The target was a polyketide synthase from the Streptomycetaceae, or possibly a single domain of one. The site was a mostly helical surface on which acidic and basic side chains lay among nonpolar ones.

Target sequence: MSTDSLTTLRGELATMSGDEAIVLIEDKVAELAAAVLHTSVDRIDRTSRLDLLGIDSLMFLELSTALHRHLGCDIPTLELMGAAHLPDIAKRALHRIQRPGSPDPTTTVAVPERSEHA

Starting binder, a 123-residue nanobody: QVQLVETGGGLVQAGGSLRLSCVASGGISGFYYLGWFRQAPGKERDFVAGILKRGDTTYYQDSVKGRFTISRDNAKNTVYLQMNSLKPEDTAVYYCKAEGTVLGAPPELYDVWGRGTLVTVSS

Folding the sequences together gives this model.
């Protein structure tokens, strides 16, 4: 969606230490999770599993969509459901934001191009 | 809908100081991150300083550290950039940016830019 906004985010993160960058991303993820849960970010226990916070399967899809729209990162819903807590999601998001030009080697091999050419 | 208006730009001699203000219609309490960016003639927009709502953590581009200070005043719905020891290379249009969460909304409702204020530093 907003390519200019994603470029701006990457530029900001490039000027930060890793500790600062992860704190910023964790705060952004927490705001999105609070929005999905319709609650205040101050009420989010970041050490709890997301399902224990009340995020169900549909809400995980909503969170995945929000991460894409607001942070420009693509985290599959099943990966989000398997994450331990918000800091874990923030690490996964930061990794993807910082490596958008490096395709996953398994994605290159695992894409079923061999089956479509049959 | 929030609108951001920057003021405080102008002409100043090298070594001088300016304070930029960014006033948000509807308040700044709904944004988790506020920042200042600048664009010199013929160059891309560049990050200057940012401030998180939670904890008031601040971030600065290396070239402005120790000279510029970002702050906010929630009672006045205002974000400030105090610029000291100004240099000609600080000449640019300065933009305020605010980031909030509005699920399902287009970017102009959660990724808001001001119109900019010109700062000219003469040698």
């Amino acid at each position: 969606m907003s390519t200019d906004s994603l470029t701006t985010l990457r530029g900001e993160l490039a000027t930060m230490s890793g500790d600062e960058a992860i704190v910023l991303i964790e705060d952004k993820v927490a705001e999105l999770a609070a929005a999905v849960l319709h609650t205040s970010v101050d009420r989010i226990d970041r050490t709890s599993r997301l399902d224990l916070l009340g995020i169900d399967s549909l809400m995980f899809l909503e969170l995945s969509t929000a991460l894409h729209r607001h942070l420009g990162c693509d985290i599959p819903t099943l990966e989000l459901m398997g994450a331990a807590h918000l800091p874990d999601i923030a690490k996964r998001a930061l990794h993807r934001i910082q490596r958008p030009g490096s395709p996953d080697p398994t994605t290159t091999v695992a894409v079923p191009e061999r089956s479509e050419h049959a | 809908q929030v609108q951001l208006v920057e003021t405080g730009g102008g002409l100043v001699q090298a070594g001088g100081s300016l304070r930029l203000s960014c006033v948000a219609s509807g308040g700044i309490s709904g944004f988790y991150y506020l920042g200042w960016f600048r664009q010199a003639p013929g160059k891309e927009r560049d990050f200057v300083a940012g401030i998180l709502k939670r904890g008031d953590t601040t971030y600065y581009q290396d070239s402005v550290k120790g000279r510029f200070t970002i702050s906010r005043d929630n009672a006045k719905n205002t974000v400030y950039l105090q610029m000291n020891s100004l240099k000609p290379e600080d000449t640019a249009v300065y933009y305020c940016k605010a980031e909030g969460t509005v699920l399902g909304a287009p970017p102009e409702l959660y990724d808001v830019w001001g119109r900019g204020t010109l700062v000219t530093v003469s040698s």

All structures and outcomes here were computed, with each predicted complex judged at its interface, and none was measured. Residues are numbered sequentially along each chain, not by an antibody scheme. Edited positions always belong to the binder, whose variable loops are CDR1, CDR2 and CDR3. Each candidate was built on the baseline, the best design up to that point.

The first candidate combined Y59H in CDR2 with E99V and P107R in CDR3. The starting design had no reliable placement on the target, so the old residues had no assignable partners. When these edits were modeled, the complex was destabilized. The placement remained uncertain, leaving no contacts to explain why.

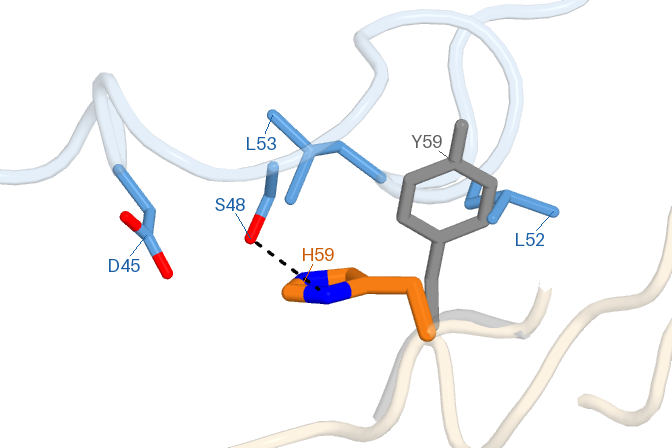
Y59H near target D45, S48, L52 and L53, with the old binder laid onto the new pose (old side chain gray, new orange, target residues blue). The close-ups each come from a single predicted structure, whose polar contacts are dashed; some don't hold up in repeat predictions, and the text doesn't count them.

Next came G100L and L103K, both in CDR3 and likewise without known partners. Predicted binding went down. Again no dependable complex emerged, and the starting design remained the baseline.

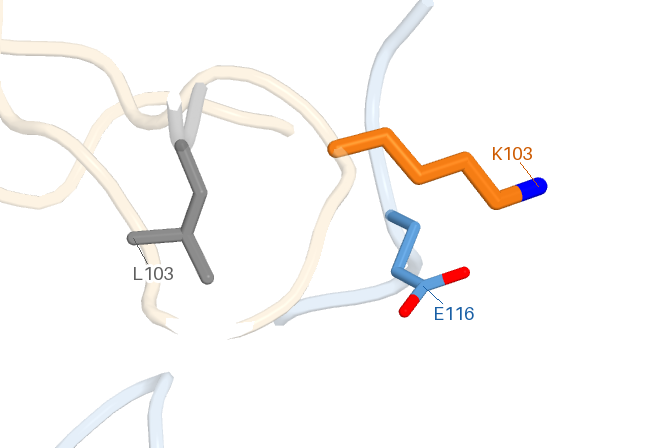
L103K near target E116, with the old binder laid onto the new pose.

A105S and D111E changed two other CDR3 residues with no defined contacts. The predicted binding call was a large gain. The nanobody now had a credible placement, with S105 hydrogen-bonded to target E62 and E111 to target S5. The added hydroxyl and longer acidic side chain may have helped it settle, though their shares could not be separated. This candidate became the baseline.

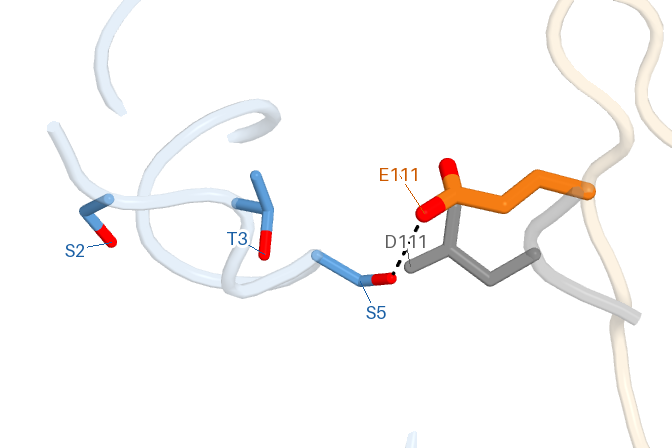
D111E with target S2, T3 and S5.

The following candidate carried Y32W, L52S and R54K. Y32, in CDR1, had hydrogen-bonded to target K28 and lain against it and E31. In CDR2, L52 had rested on target L24 and D27, while R54 had formed salt bridges with target E26 and D27 and leaned on R46 despite their shared charge. Per the model, binding moved sharply downward. W32 touched target D27, K28 and E31 without the hydrogen bond, S52 only grazed D27, and K54 merely brushed D42. Keeping a positive charge had not preserved arginine's contacts, and the weakened CDR2 grip probably contributed.

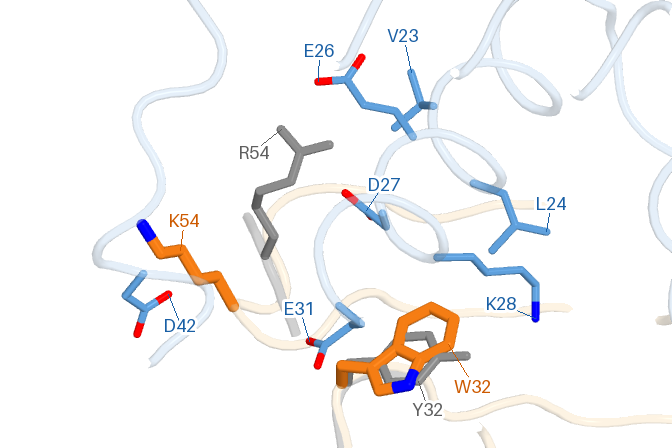
Y32W and R54K with target V23, L24, E26, D27, K28, E31 and D42.

Y32P and Y59K replaced two tyrosines: Y32, on target K28 and E31, and Y59, which had covered target M16 and E20 and hydrogen-bonded to the L24 backbone. In terms of predicted binding, this was a long step backward. No reliable pose survived. Proline may have distorted CDR1, and lysine likely suited the largely nonpolar patch poorly.

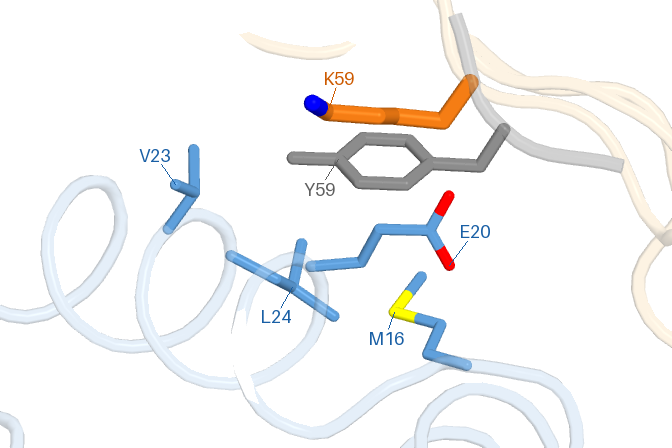
Y59K with target M16, E20, V23 and L24.

Y59T, S105Q and L109H came together. Y59 had occupied that same patch, S105 had bonded to target E62, and L109 in CDR3 had nestled against target K28, L32 and H70, with a backbone hydrogen bond to H70. The modeled complex was strongly destabilized and could no longer be placed with confidence. Losing nonpolar packing at both 59 and 109 was a plausible cause.

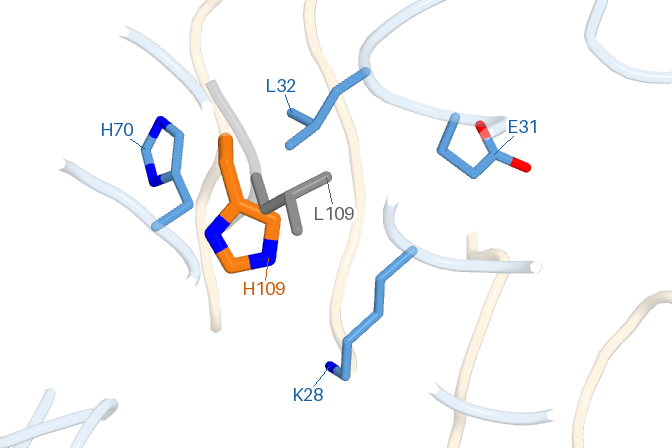
L109H with target K28, E31, L32 and H70.

P107G and E108Y altered neighbors in CDR3. P107 had sat against target L32, A35, V36 and A66, and E108 had paired with target R69 and touched H70. Binding was predicted to fall. G107 made a backbone hydrogen bond to target R69 and Y108 lay on R69 and H70, but binder T101, L103 and P106 lost contacts. Without proline's rigid ring, the loop may have loosened.

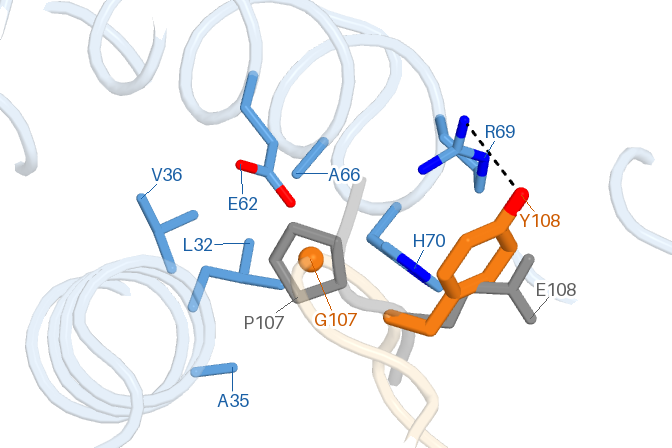
P107G and E108Y with target L32, A35, V36, E62, A66, R69 and H70.

Another candidate paired Y33R with Y59F. Y33, in CDR1, had hydrogen-bonded to target E12 and touched L24, and Y59 had contacted target M16, E20 and the L24 backbone. The computed call was a gain in binding. R33 formed a salt bridge with target E12 and still touched L24, although it approached the like-charged K28. F59 gave up the hydrogen bond but packed across target M16, E20, V23 and L24. Better charge pairing, broader nonpolar contact or both could have been responsible. These edits joined the baseline.

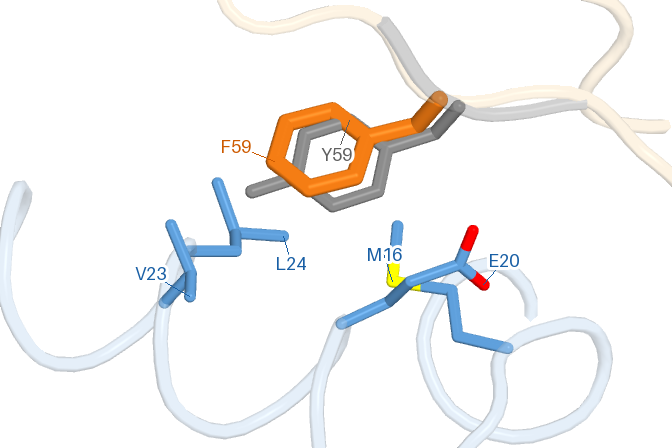
Y59F with target M16, E20, V23 and L24.

Y32F and R54G removed the hydroxyl that had bonded to target K28 and the side chain that had reached target E26, D27 and R46. According to the model, binding dropped far below the baseline. F32 still lay on target K28 and E31, but G54 made no lasting contact, and binder T101 and P107 lost contacts too. Emptying position 54 may have unsettled the wider interface.

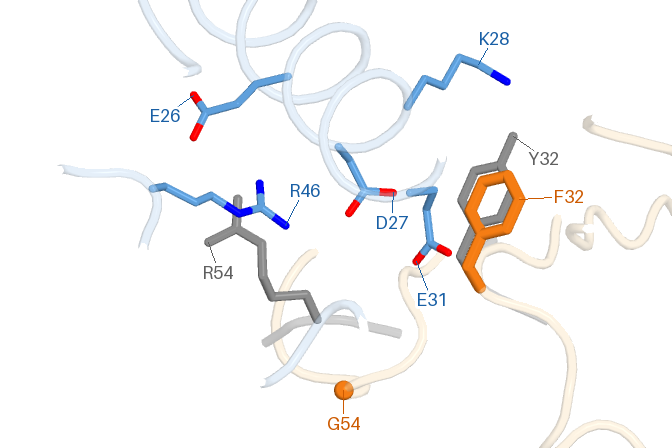
Y32F and R54G with target E26, D27, K28, E31 and R46.

S105K, P106R and E108K added positive charge to CDR3. By now S105 only skimmed target E62 and P106 lightly touched target E62, T65 and R69, while E108 retained its R69 salt bridge. For predicted binding, this was a step backward. Neither K105 nor R106 found a firm partner, and K108 sat near target R69, probably turning attraction into repulsion.

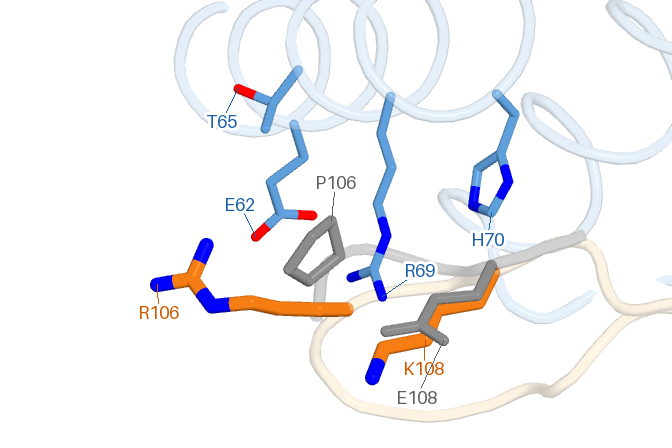
E108K and P106R with target E62, T65, R69 and H70.

E99Q and T101G were then tried. E99 had formed a salt bridge with target K28, albeit near the acidic E12, and T101 had hydrogen-bonded to target E31. When the pair was modeled, the complex was greatly destabilized and had no trustworthy pose. Glutamine kept glutamate's size, so the missing charge was a suspect, as was glycine's added flexibility.

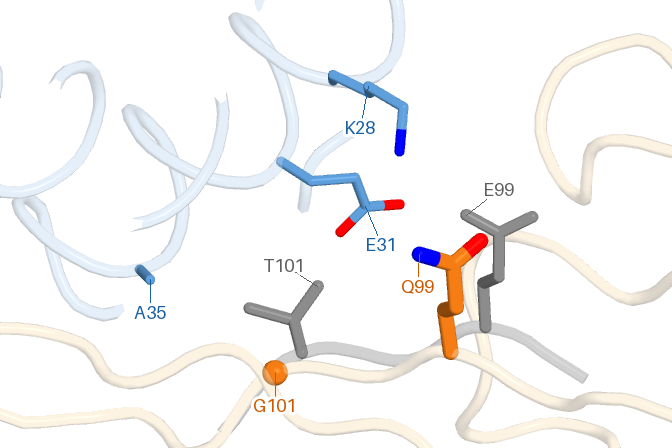
E99Q and T101G with target K28, E31 and A35.

L52I and P107L changed the residue resting on target D27 and the proline against target L32, A35, V36 and A66. Expected binding went down steeply. I52 kept its contact. L107 touched target A35, E62 and A66 and made a backbone hydrogen bond to H70, but left L32 and V36. This patch seemed to favor proline's compact shape, not just any nonpolar group.

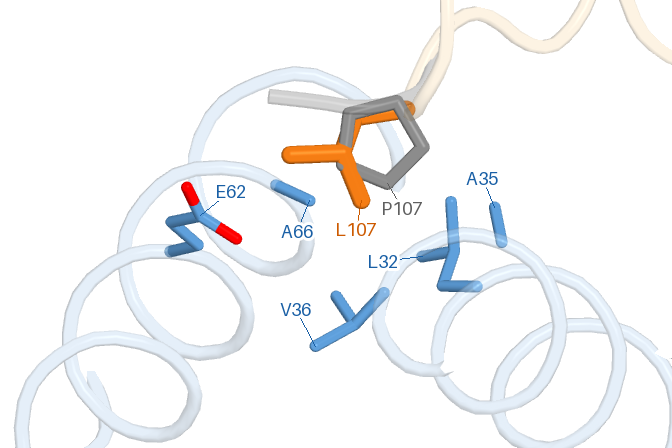
P107L with target L32, A35, V36, E62 and A66.

R54D, F59W and E108L changed the salt-bridging partner of target E26 and D27, the ring on target M16, E20, V23 and L24, and the partner of target R69. The predicted call was a loss. W59 kept the packing and added a hydrogen bond to the target E20 backbone, and L108 lay on target R69 and H70. D54 found no stable partner, perhaps repelled by the nearby acids.

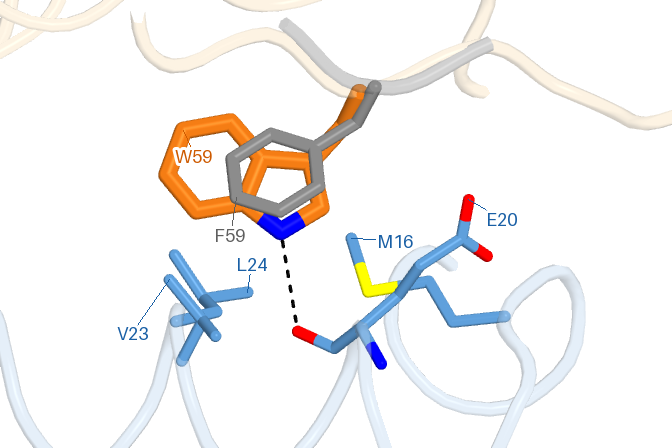
F59W with target M16, E20, V23 and L24.

E99M and P107L replaced the charge facing target K28 and the proline on the target's L32 patch. Per the model, binding moved far downward, and the placement became unreliable. Both positions had figured in earlier losses, so either edit could have been responsible.

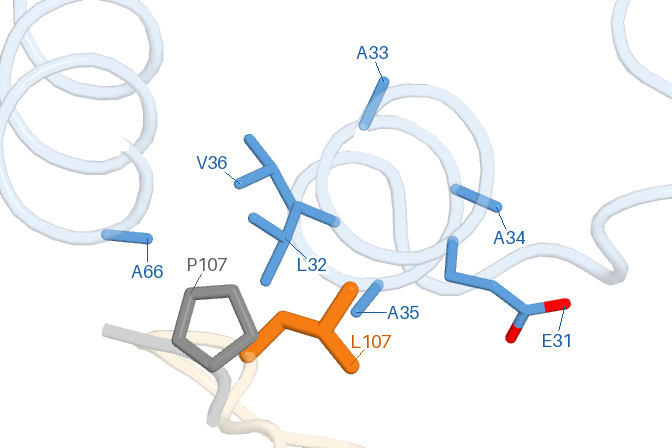
P107L with target E31, L32, A33, A34, A35, V36 and A66, the variant laid onto the earlier design's pose.

R54S, T57A and L109N followed. R54 had reached target E26, D27 and R46, T57 in CDR2 had only brushed target V23, and L109 had lain against target K28, L32 and H70. In computed binding, this was a major setback, with no dependable pose. Small polar groups probably could not replace the arginine's reach or the leucine's packing.

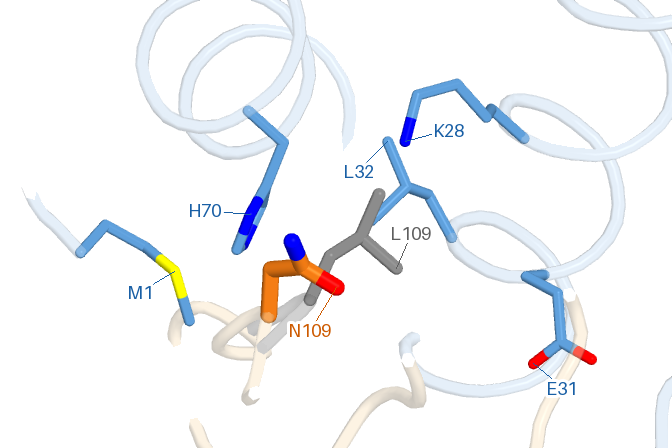
L109N with target M1, K28, E31, L32 and H70.

Y32Q, T101V and E108Q changed three polar contacts: the hydrogen bonds to target K28 and E31, and the salt bridge to target R69. The modeled complex was stabilized. Q32 packed against target E31 and V41, V101 rested on E31, and Q108 only grazed target R69 and H70. Binder R33 left target E12 and L24 to form salt bridges with D27 and E31, while binder R54 lost its bridge to D27. The edits may have helped indirectly, by letting R33 reach those acids. All three were carried forward.

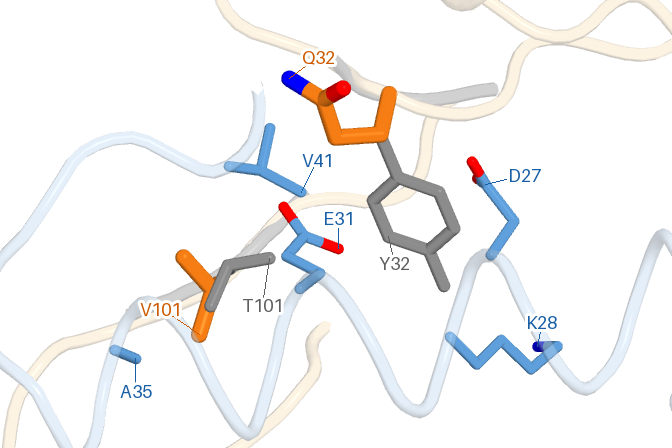
Y32Q and T101V with target D27, K28, E31, A35 and V41.

In R54Y and L109I, the outgoing arginine had leaned on target R46, and the leucine on target K28, L32 and H70. Predicted binding fell sharply. Y54 still touched target R46, and I109 kept its L32 and H70 contacts but lost K28. Binder Q32 also parted from target V41, and framework W113 from target T8. Altered side-chain shapes may have shifted the fit, though the contacts explained the size of the loss poorly.

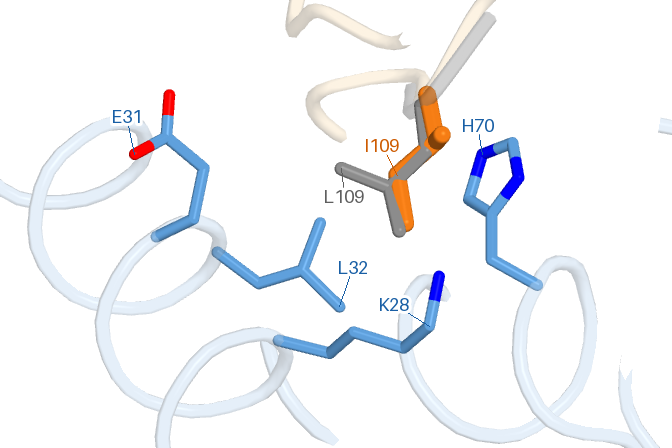
L109I with target K28, E31, L32 and H70.

Q32H, F59I and S105N replaced residues that had touched target E31 and V41, covered target M16, E20, V23 and L24, and skimmed target E62, respectively. The computed binding call was a large loss. H32 added a hydrogen bond to target E31 and N105 remained marginal, but I59 no longer reached target V23, and binder R54 lost its packing on target R46. Isoleucine probably covered the patch less well than a flat ring.

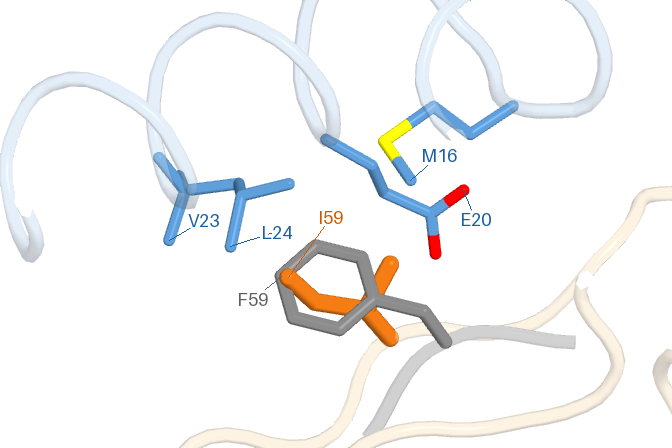
F59I with target M16, E20, V23 and L24.

The best design overall therefore carried Y32Q, Y33R, Y59F, T101V, A105S, E108Q and D111E. It had a confidently modeled interface and was predicted to bind far better than the start.

Final sequence: QVQLVETGGGLVQAGGSLRLSCVASGGISGFQRLGWFRQAPGKERDFVAGILKRGDTTFYQDSVKGRFTISRDNAKNTVYLQMNSLKPEDTAVYYCKAEGVVLGSPPQLYEVWGRGTLVTVSS

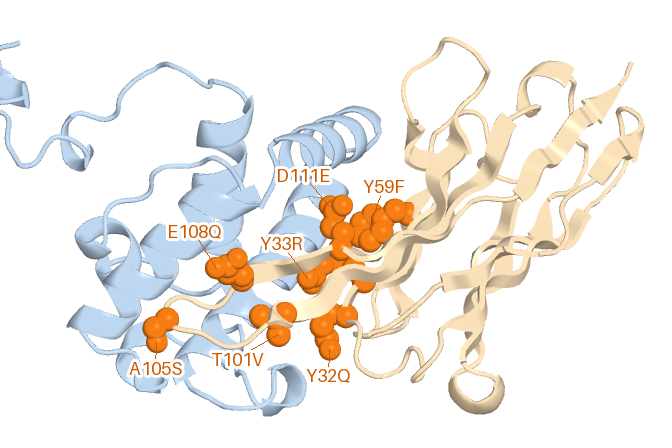
The final complex, with the target pale blue, the binder pale orange and side chains differing from the start as orange spheres.

Because edits always came in groups, the preferences at single positions remained inferences. The predictions favored nonpolar side chains of particular shapes: the aromatic F59 over target M16, E20, V23 and L24, the compact P107 on target L32, A35 and V36, and L109 against target K28, L32 and H70. They also favored complementary charges, with binder R33 facing target D27 and E31, binder E99 facing target K28, and binder K97 facing target E12. Binder Q32 and V101 packed around target E31, while framework F37, F47, Q61 and W113 covered the target stretch from T8 to M16.

The predictions disfavored every candidate that replaced binder R54, E99, P107 or L109, even conservatively, although R54's final contact with the like-charged target R46 did little to explain its value. They also argued against nonaromatic residues at binder position 59 and a positive charge at 108 beside target R69. The hydrogen bonds from binder side chains 32, 59 and 101 and the salt bridge from 108 appeared expendable, provided the packing and central charge pairs were in place.